# Reading a nanobody interface on the repressor SdpR, mutation by mutation

The surface this binder covers is built from two helices, the loop that joins them, and a neighbouring stretch of strand, with a few more loop residues at the edge. Its middle is mostly greasy, while acidic and polar side chains sit close by. The target is SdpR, a transcriptional repressor from Planctomycetota, and the binder is a nanobody.

Everything here is computed, not measured: the structures are models, and each change in binding is read from how a structure prediction model scores that variant's interface. Whether any of these designs really binds is unknown.

Target sequence: MAEPSRTPEIECAVFLKALGDPLRLQIVRGLQSGPLSVSDIALSLDQEIGVVSHHLRVLFHAHVVTTQRDGKFIYYSLSEDLLNPRTRKQLLDFGCCKLDIGPMTTH
Starting nanobody: EVQLVESGGGLVQPGGSLRLSCVGSGRTSSLVILGWYRQAPGQEPEFLARIGEDGRRFYADSVKGRFTISRDLAKSTVYLQMDYLKPEDTAVYYCNAFEGGELLPAWGQGTQVTVSS

This is the structural model for those sequences.
Amino acid sequence: MAEPSRTPEIECAVFLKALGDPLRLQIVRGLQSGPLSVSDIALSLDQEIGVVSHHLRVLFHAHVVTTQRDGKFIYYSLSEDLLNPRTRKQLLDFGCCKLDIGPMTTH
Amino acid sequence: EVQLVESGGGLVQPGGSLRLSCVGSGRTSSLVILGWYRQAPGQEPEFLARIGEDGRRFYADSVKGRFTISRDLAKSTVYLQMDYLKPEDTAVYYCNAFEGGELLPAWGQGTQVTVSS
């Protein structure tokens, strides 16, 4: 099936839907501090690996996160395309809208 | 809650070494994922290294082979051994830790590392 043409509202809606979940927001906030594996995230959130993997897949397909392999393990990071370096990964810029996901820095 | 305190920073010549320590206090039994991060003035923050609950270590490409993360769980302490230091390693170094139950890290106050002749 061919994908429909995307307007800025459609693109923003894709991102907002991907972030419209408490666990996915927690995952994104954790990734502000750098790459995490599925098992690191699952342990920190006290969630089953399968549940976390599902949420990471949703974020990946929405282009909120990217992956990097290190040996046999896969690490997830926030997509650099969405980050503004001046905001220290606090502001996600989707083009049509921006989301402040809170600070990651110390005082 | 958990509090983290970094130490071991200072002035070092290029090619030298430093060992940073980060000591946790408070509810430290739930600390499972520990990491190091740095920021130089005018630069974006940079992830350096992370050690997972099972001891698996992951490094940023910029520091692989020069920096080593380790931990002593009995002392609630994480370490960063930094070898072959370069002027571009000059920054404030922060540790962080994730507690079980939520993916929101605790952060230390930072320790300054300056690499200069």

Numbering simply counts along each chain. In the starting model, binder L103 (CDR3) sits among target I27, G30, L36, I41, S44 and L45. Binder F98 rests on target L36, and binder R50 (CDR2) hydrogen-bonds to the backbone of target S33 and P35. Binder F58 lies over target P35, Q68, D70 and Y75, and binder R56 covers target F73. The backbones of binder G101 and E102 pair with that of target S44. Framework residues Y37, P45, F47 and W107 fill in around the loops. Each round below is compared with the reference, meaning the best design so far.

## CDR2 and CDR3 around the joining loop

Round 1 brings G to N at position 52 and F to I at position 98. The modelled interaction gets far weaker, and the reference stays as it was. There, binder G52 only comes near target D40, while F98 lies against target L36. The variant's model settles on no reliable placement, so there are no new contacts to compare. Isoleucine is greasy but lacks phenylalanine's aromatic ring, which may matter here, though the round can't separate the two mutations.

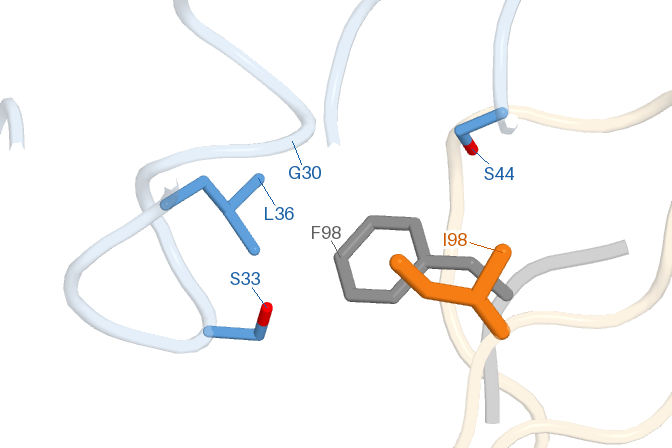
F to I at position 98, with the old side chain in gray, the new one in orange and target residues G30, S33, L36 and S44 in blue. Throughout, dashed lines are the polar contacts of just the one model drawn; a bond that most other predictions lack is treated as absent in the text.

Round 2 combines E to L at position 53, R to Q at 56, N to F at 96 and G to Q at 100. It comes out level with the reference in the prediction, so nothing is carried forward. Binder L53 touches target L43 less than E53 did, and Q56 still covers target F73. Meanwhile binder R50 lets go of the backbone of S33 and P35 and of L36, and instead forms a salt bridge with target D40 and a hydrogen bond to Y75. Those losses and gains may roughly cancel.

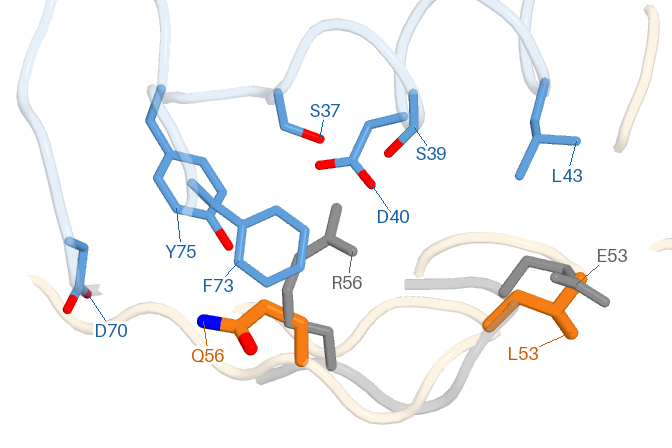
R to Q at position 56 and E to L at position 53, shown with target residues S37, S39, D40, L43, D70, F73 and Y75.

Round 3 has R to E at positions 50 and 56, G to M at 101 and P to S at 105. This variant is predicted to bind far worse, and the reference stands. Its placement on the target is too uncertain to read contacts from. Two arginines have become acids close to target D40, so charge repulsion is a plausible contributor, but M101 also replaces a glycine whose backbone pairs with target S44.

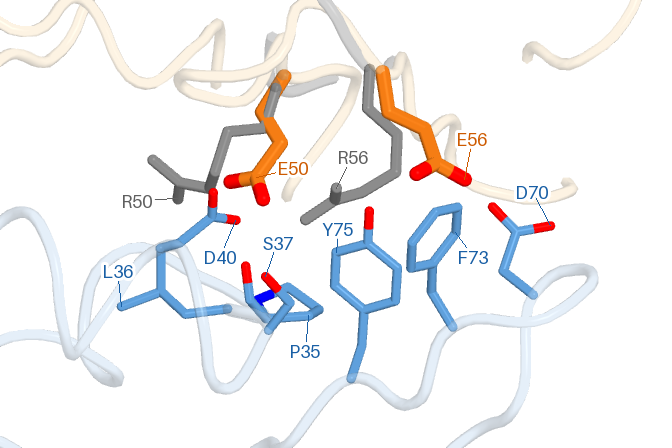
R to E at positions 50 and 56, laid onto the earlier design's pose, with target residues P35, L36, S37, D40, D70, F73 and Y75.

## The CDR2 tip beside D40

Round 4 pairs G to S at position 52 with L to I at position 104. The modelled interface improves, and both mutations go into the new reference. Binder S52 now hydrogen-bonds to target D40, which glycine has no side chain to do. Binder residue 104 makes only slight contact either way, near target R29 before and T105 after. The new hydrogen bond is the likelier reason, though the two mutations were not tested apart.

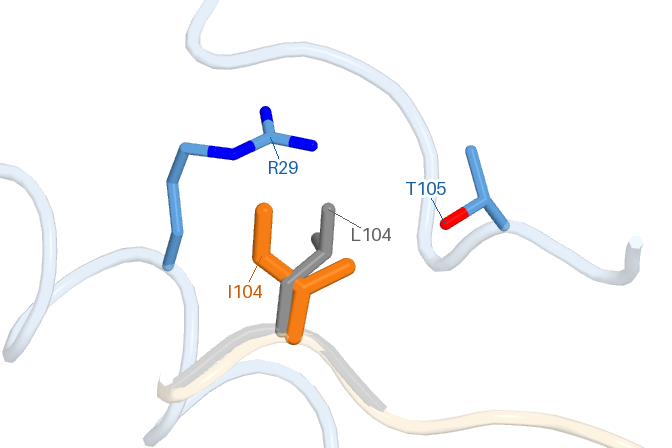
L to I at position 104, with target residues R29 and T105.

In the new reference, binder R56 does more than cover F73: it also forms a salt bridge with target D40 and hydrogen bonds to S37, S39 and Y75.

Round 5 takes I to A at position 33, R to A at 56, N to S at 96 and L to F at 103. It comes out behind in the prediction, and the reference is kept. Binder A56 still lies on target F73 and now Y75, but the salt bridge and hydrogen bonds are gone, since alanine has neither charge nor polar group. Binder F103 keeps all of leucine's neighbours and adds target Q26, so the loss at 56 is the more natural suspect.

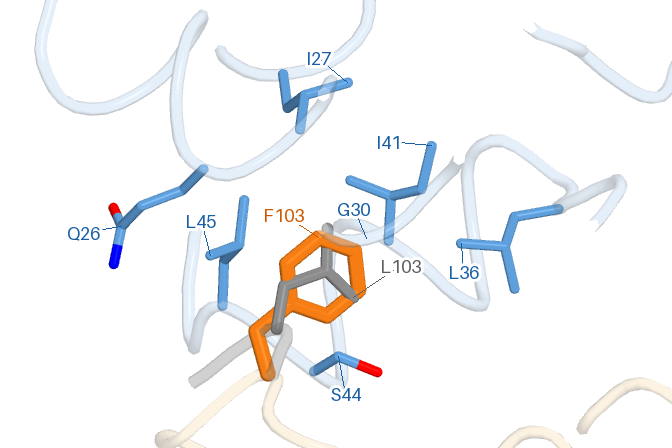
L to F at position 103, with target residues Q26, I27, G30, L36, I41, S44 and L45.

Round 6 consists of R to F at position 56 and R to K at position 57. The modelled interaction gets far weaker, so neither is kept. Binder F56 holds on to target F73 but gives up D40, S37, S39 and Y75. Position 57 keeps its positive charge and its light contact with target D70. An aromatic ring alone probably can't stand in for arginine's charge at 56.

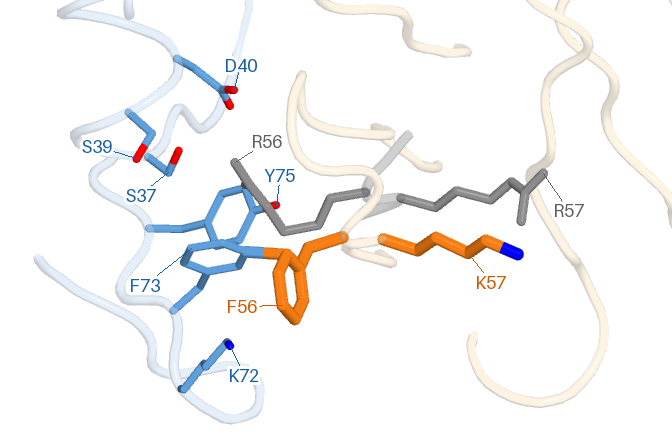
R to F at position 56 and R to K at position 57, with target residues S37, S39, D40, K72, F73 and Y75.

## The helix pocket and the strand face

Round 7 changes F to Y at position 98 and L to D at position 103. The modelled interface deteriorates badly, and the reference is unchanged. No dependable placement comes out of the model. In the reference, L103 sits among mostly greasy target residues, a poor setting for aspartate's charge, which likely hurts. Any effect of Y98 stays hidden.

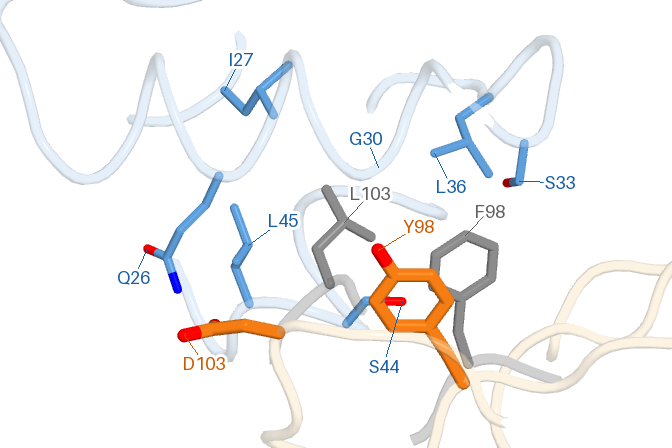
L to D at position 103 and F to Y at position 98, laid onto the earlier design's pose, with target residues Q26, I27, G30, S33, L36, S44 and L45.

Round 8 swaps S to P at position 52 and F to Y at position 58. The variant is predicted to bind far worse, and the reference holds. Binder Y58 keeps every phenylalanine contact and even adds a hydrogen bond to target Q68. Binder P52, without a hydroxyl, loses the hydrogen bond to target D40. That fits the direction of the change, but hardly explains its size.

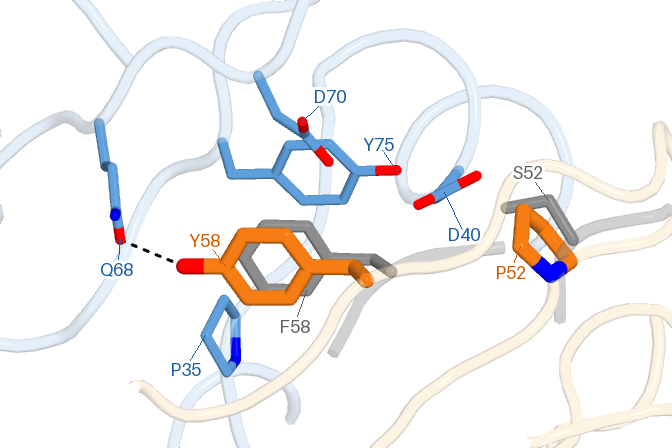
F to Y at position 58 and S to P at position 52, with target residues P35, D40, Q68, D70 and Y75.

## Positions 52, 56 and 58 together with CDR3

Round 9 introduces I to N at position 33, S to D at 52, R to K at 56 and G to R at 101. It falls far behind in the prediction, leaving the reference in place. The model gives no trustworthy contacts. An aspartate at 52 would put a negative charge near target D40, where serine had a hydrogen bond, and repulsion may contribute. Four mutations at once allow no firmer reading.

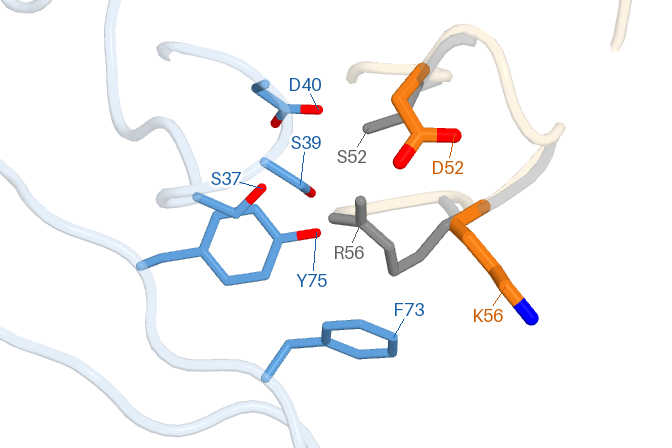
R to K at position 56 and S to D at position 52, laid onto the earlier design's pose, with target residues S37, S39, D40, F73 and Y75.

Round 10 carries S to L at position 52 and F to T at position 98. Again the modelled interaction is far weaker, and the reference remains. The binder's position is unresolved. Leucine can't hydrogen-bond to target D40 through its side chain, and threonine is smaller and more polar than the phenylalanine that covers target G30 and L36. Either change could plausibly cost something.

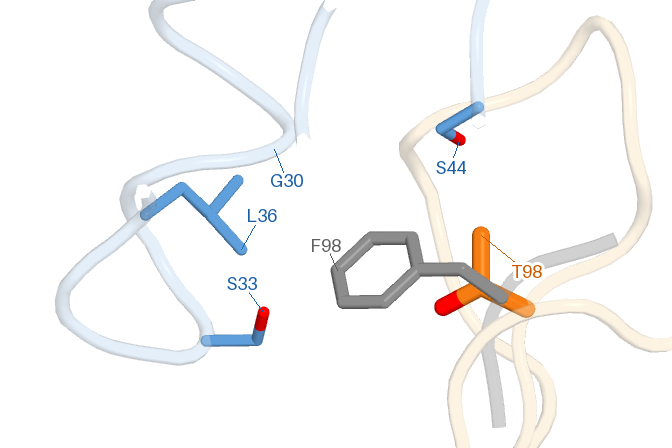
F to T at position 98, with target residues G30, S33, L36 and S44.

Round 11 joins R to Y at position 56, F to W at 58, G to E at 101 and I to M at 104. This set is predicted to bind far worse, and none of it is carried forward. No settled contacts are available. Tyrosine at 56 lacks the positive charge that pairs with target D40, a likely handicap, but the other three mutations may matter as much.

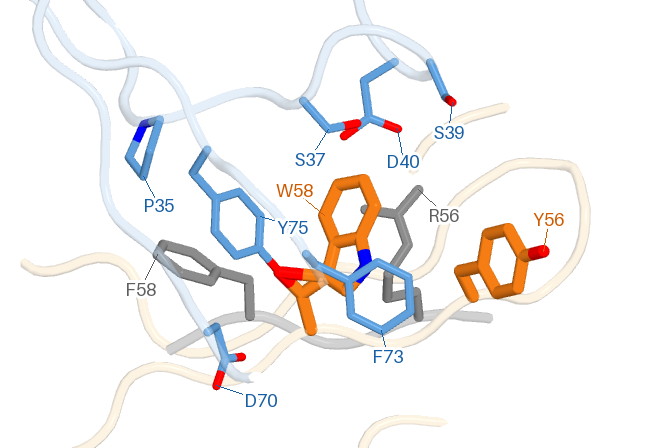
F to W at position 58 and R to Y at position 56, with target residues P35, S37, S39, D40, D70, F73 and Y75.

Round 12 returns S to G at position 52 and puts R to E at position 57. The modelled interface is worse, so the reference keeps S52 and R57. With glycine back, the hydrogen bond to target D40 disappears. Binder E57 stays in light contact with target D70, now acid beside acid. Both changes point the same way, and their shares are unknown.

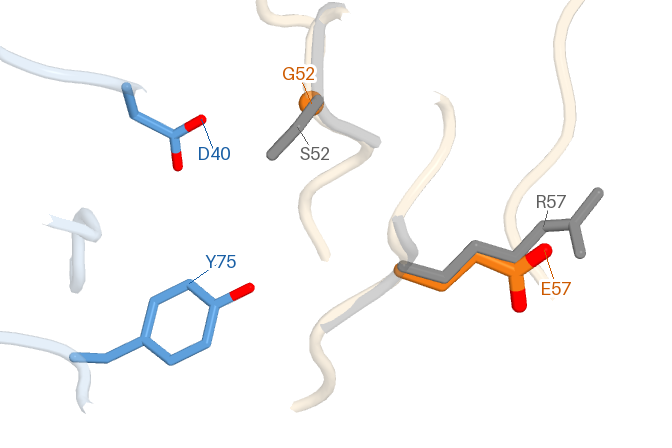
S to G at position 52 and R to E at position 57, with target residues D40 and Y75.

Round 13 places H at position 52 instead of S, and M at position 58 instead of F. It ends far behind the reference in the prediction, and the reference stays. The modelled placement is too vague to show what replaces the old contacts. Methionine is greasy but not aromatic, which may suit the strand face less well, though H52 is an equal suspect.

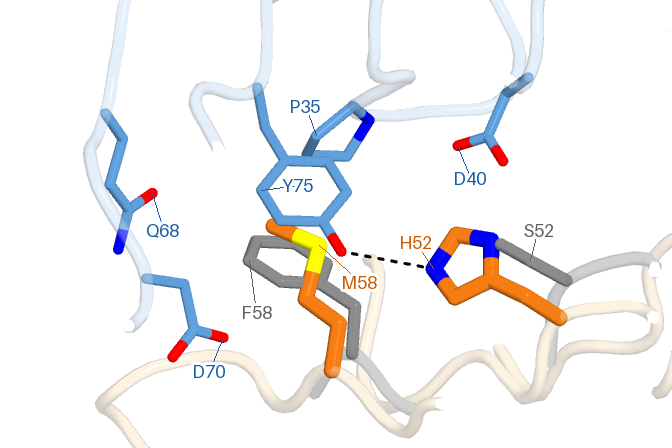
F to M at position 58 and S to H at position 52, with target residues P35, D40, Q68, D70 and Y75.

## The strand face and the CDR3 backbone

Round 14 features F to H at position 58 and G to S at position 101. The modelled interaction gets stronger, and both mutations join the reference. Binder H58 still lies on target P35, D70 and Y75; it leaves Q68 but gains a hydrogen bond to D70. Binder S101 keeps the backbone pairing with target S44, while R50 loses a hydrogen bond to S33. An aromatic ring that is also polar seems to fit beside an acid, although S101 may share the credit.

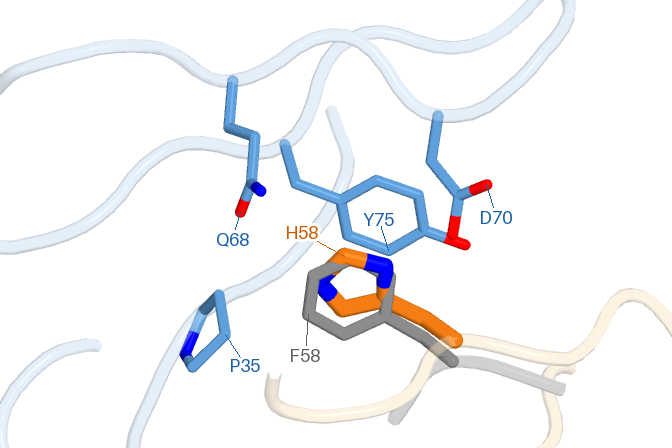
F to H at position 58, with target residues P35, Q68, D70 and Y75.

Round 15 sets L to I at position 31, I to A at 33, G to R at 100 and E to G at 102. It comes out ahead in the prediction, and all four enter the reference. The contacts don't clearly explain why. Binder A33 touches target D40 less than isoleucine did, residue 31 has no lasting contact, and R100 stays lightly placed near target L43 and S44. Binder G102 keeps its backbone pairing with S44, but S101 loses its own. Elsewhere, binder P45 reaches target R88, and L103 trades G30 for Q26.

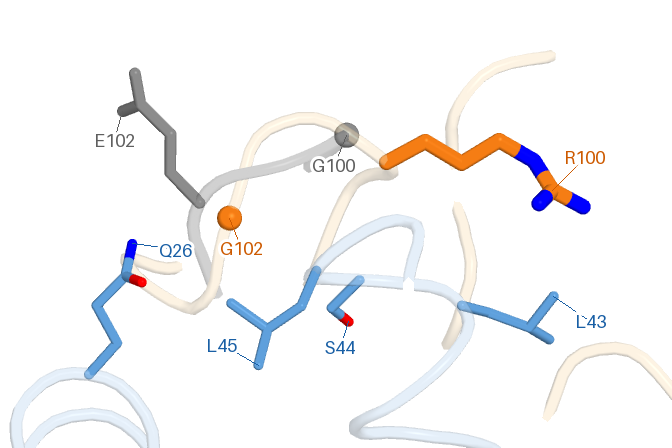
E to G at position 102 and G to R at position 100, with target residues Q26, L43, S44 and L45.

## The L103 pocket and its neighbours

Round 16 includes E to D at position 53, R to H at 56, Y to S at 59 and L to K at 103. The modelled interface deteriorates sharply, and the reference is retained. Binder K103 loses all of leucine's contacts, as might be expected of a charge in a greasy pocket. Binder H56 keeps target F73 and Y75 but not D40, S37 or S39, and D53 no longer reaches L43. New hydrogen bonds, such as binder D61 to target Q68, don't make up for this.

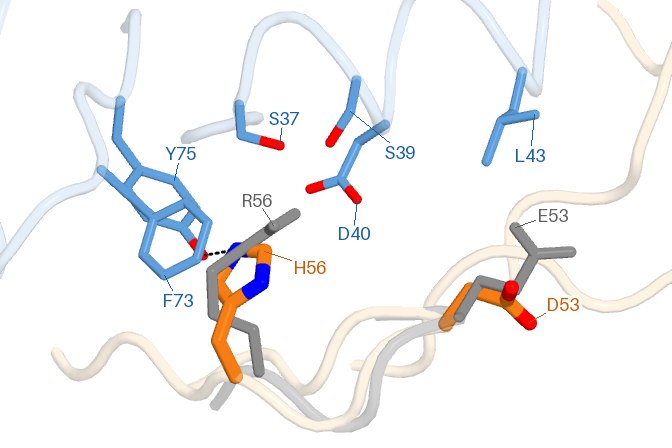
R to H at position 56 and E to D at position 53, with target residues S37, S39, D40, L43, F73 and Y75.

Round 17 puts Y at position 32 in place of V, and Y at position 96 in place of N. The variant is predicted to bind far worse, so the reference is untouched. Both tyrosines keep their predecessors' contacts, with target L43 and S33 respectively. The visible damage is at binder L103, which loses target I27, I41 and S44. Added bulk may be disturbing the fit there, but which tyrosine is responsible can't be told.

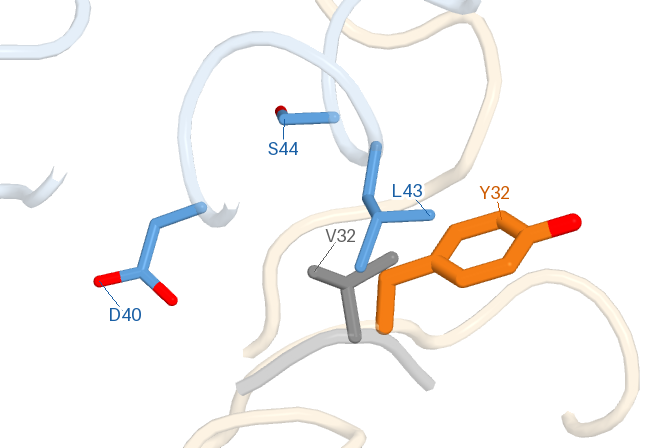
V to Y at position 32, with target residues D40, L43 and S44.

Round 18 has R to M at position 57 and L to W at position 103. It trails the reference in the prediction, and neither mutation is kept. Binder W103 holds target Q26 and L45 and picks up R29, but loses I27, I41 and S44. Tryptophan is probably too large to fill this pocket as leucine does. Binder M57 also gives up a positive charge near target D70, so the blame may be shared.

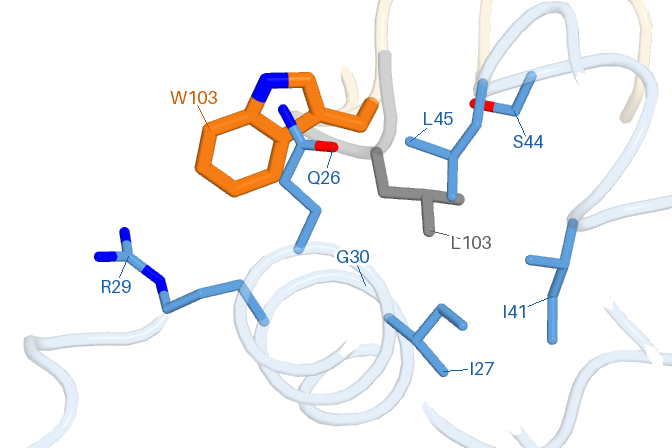
L to W at position 103, with target residues Q26, I27, R29, G30, I41, S44 and L45.

## The assembled interface

The best design overall is therefore the reference from round 15, with S52, I104, H58, S101, I31, A33, R100 and G102. Its predicted binding is far better than the start's, and its modelled interface is held with moderate confidence.

Final nanobody: EVQLVESGGGLVQPGGSLRLSCVGSGRTSSIVALGWYRQAPGQEPEFLARISEDGRRHYADSVKGRFTISRDLAKSTVYLQMDYLKPEDTAVYYCNAFERSGLIPAWGQGTQVTVSS

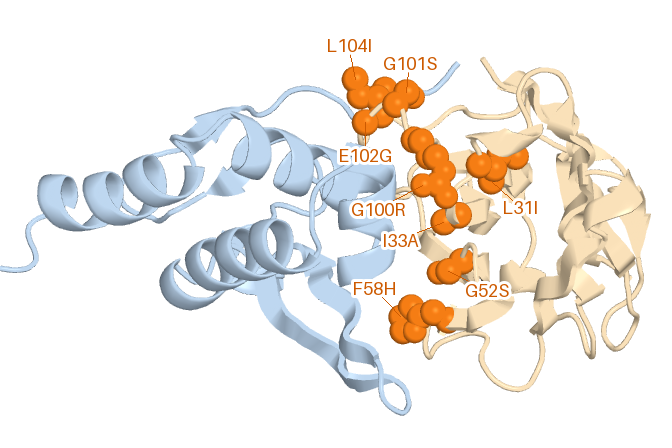
The whole final complex, with the target in pale blue, the binder in pale orange and the side chains that differ from the start as orange spheres.

## What this target wants from a binder

The predictions favor a medium-sized greasy side chain at binder 103, filling the pocket formed by target Q26, I27, I41, S44 and L45. Leucine outlasts phenylalanine, tryptophan, aspartate and lysine, though each came with other mutations. At 98, phenylalanine is favored on target G30 and L36; isoleucine, tyrosine and threonine all appeared in losing rounds.

Around target D40, they favor a small hydroxyl side chain at 52 and arginine at 56. Serine at 52 is better supported than glycine, and N, P, D, L and H there all sat in variants that fell far behind. At 56, only glutamine held level, and that was before arginine had its wider set of contacts in the reference.

At 58, an aromatic side chain that can also hydrogen-bond to target D70 looks best, with histidine the one replacement in a winning round. Polarity alone doesn't secure it, since tyrosine sat in a losing pair. At 101, glycine or serine suits the stretch beside target S44 better than M, R or E did, again only in combinations.

What to avoid, on this evidence, is new negative charge: every round that turned a non-acidic residue into D or E came out behind. Extra bulk at 32 and 96 together is also disfavored. Alanine at 33 appears in both a losing and a winning set, so its own effect, like those of I31, R100, G102 and I104, remains open.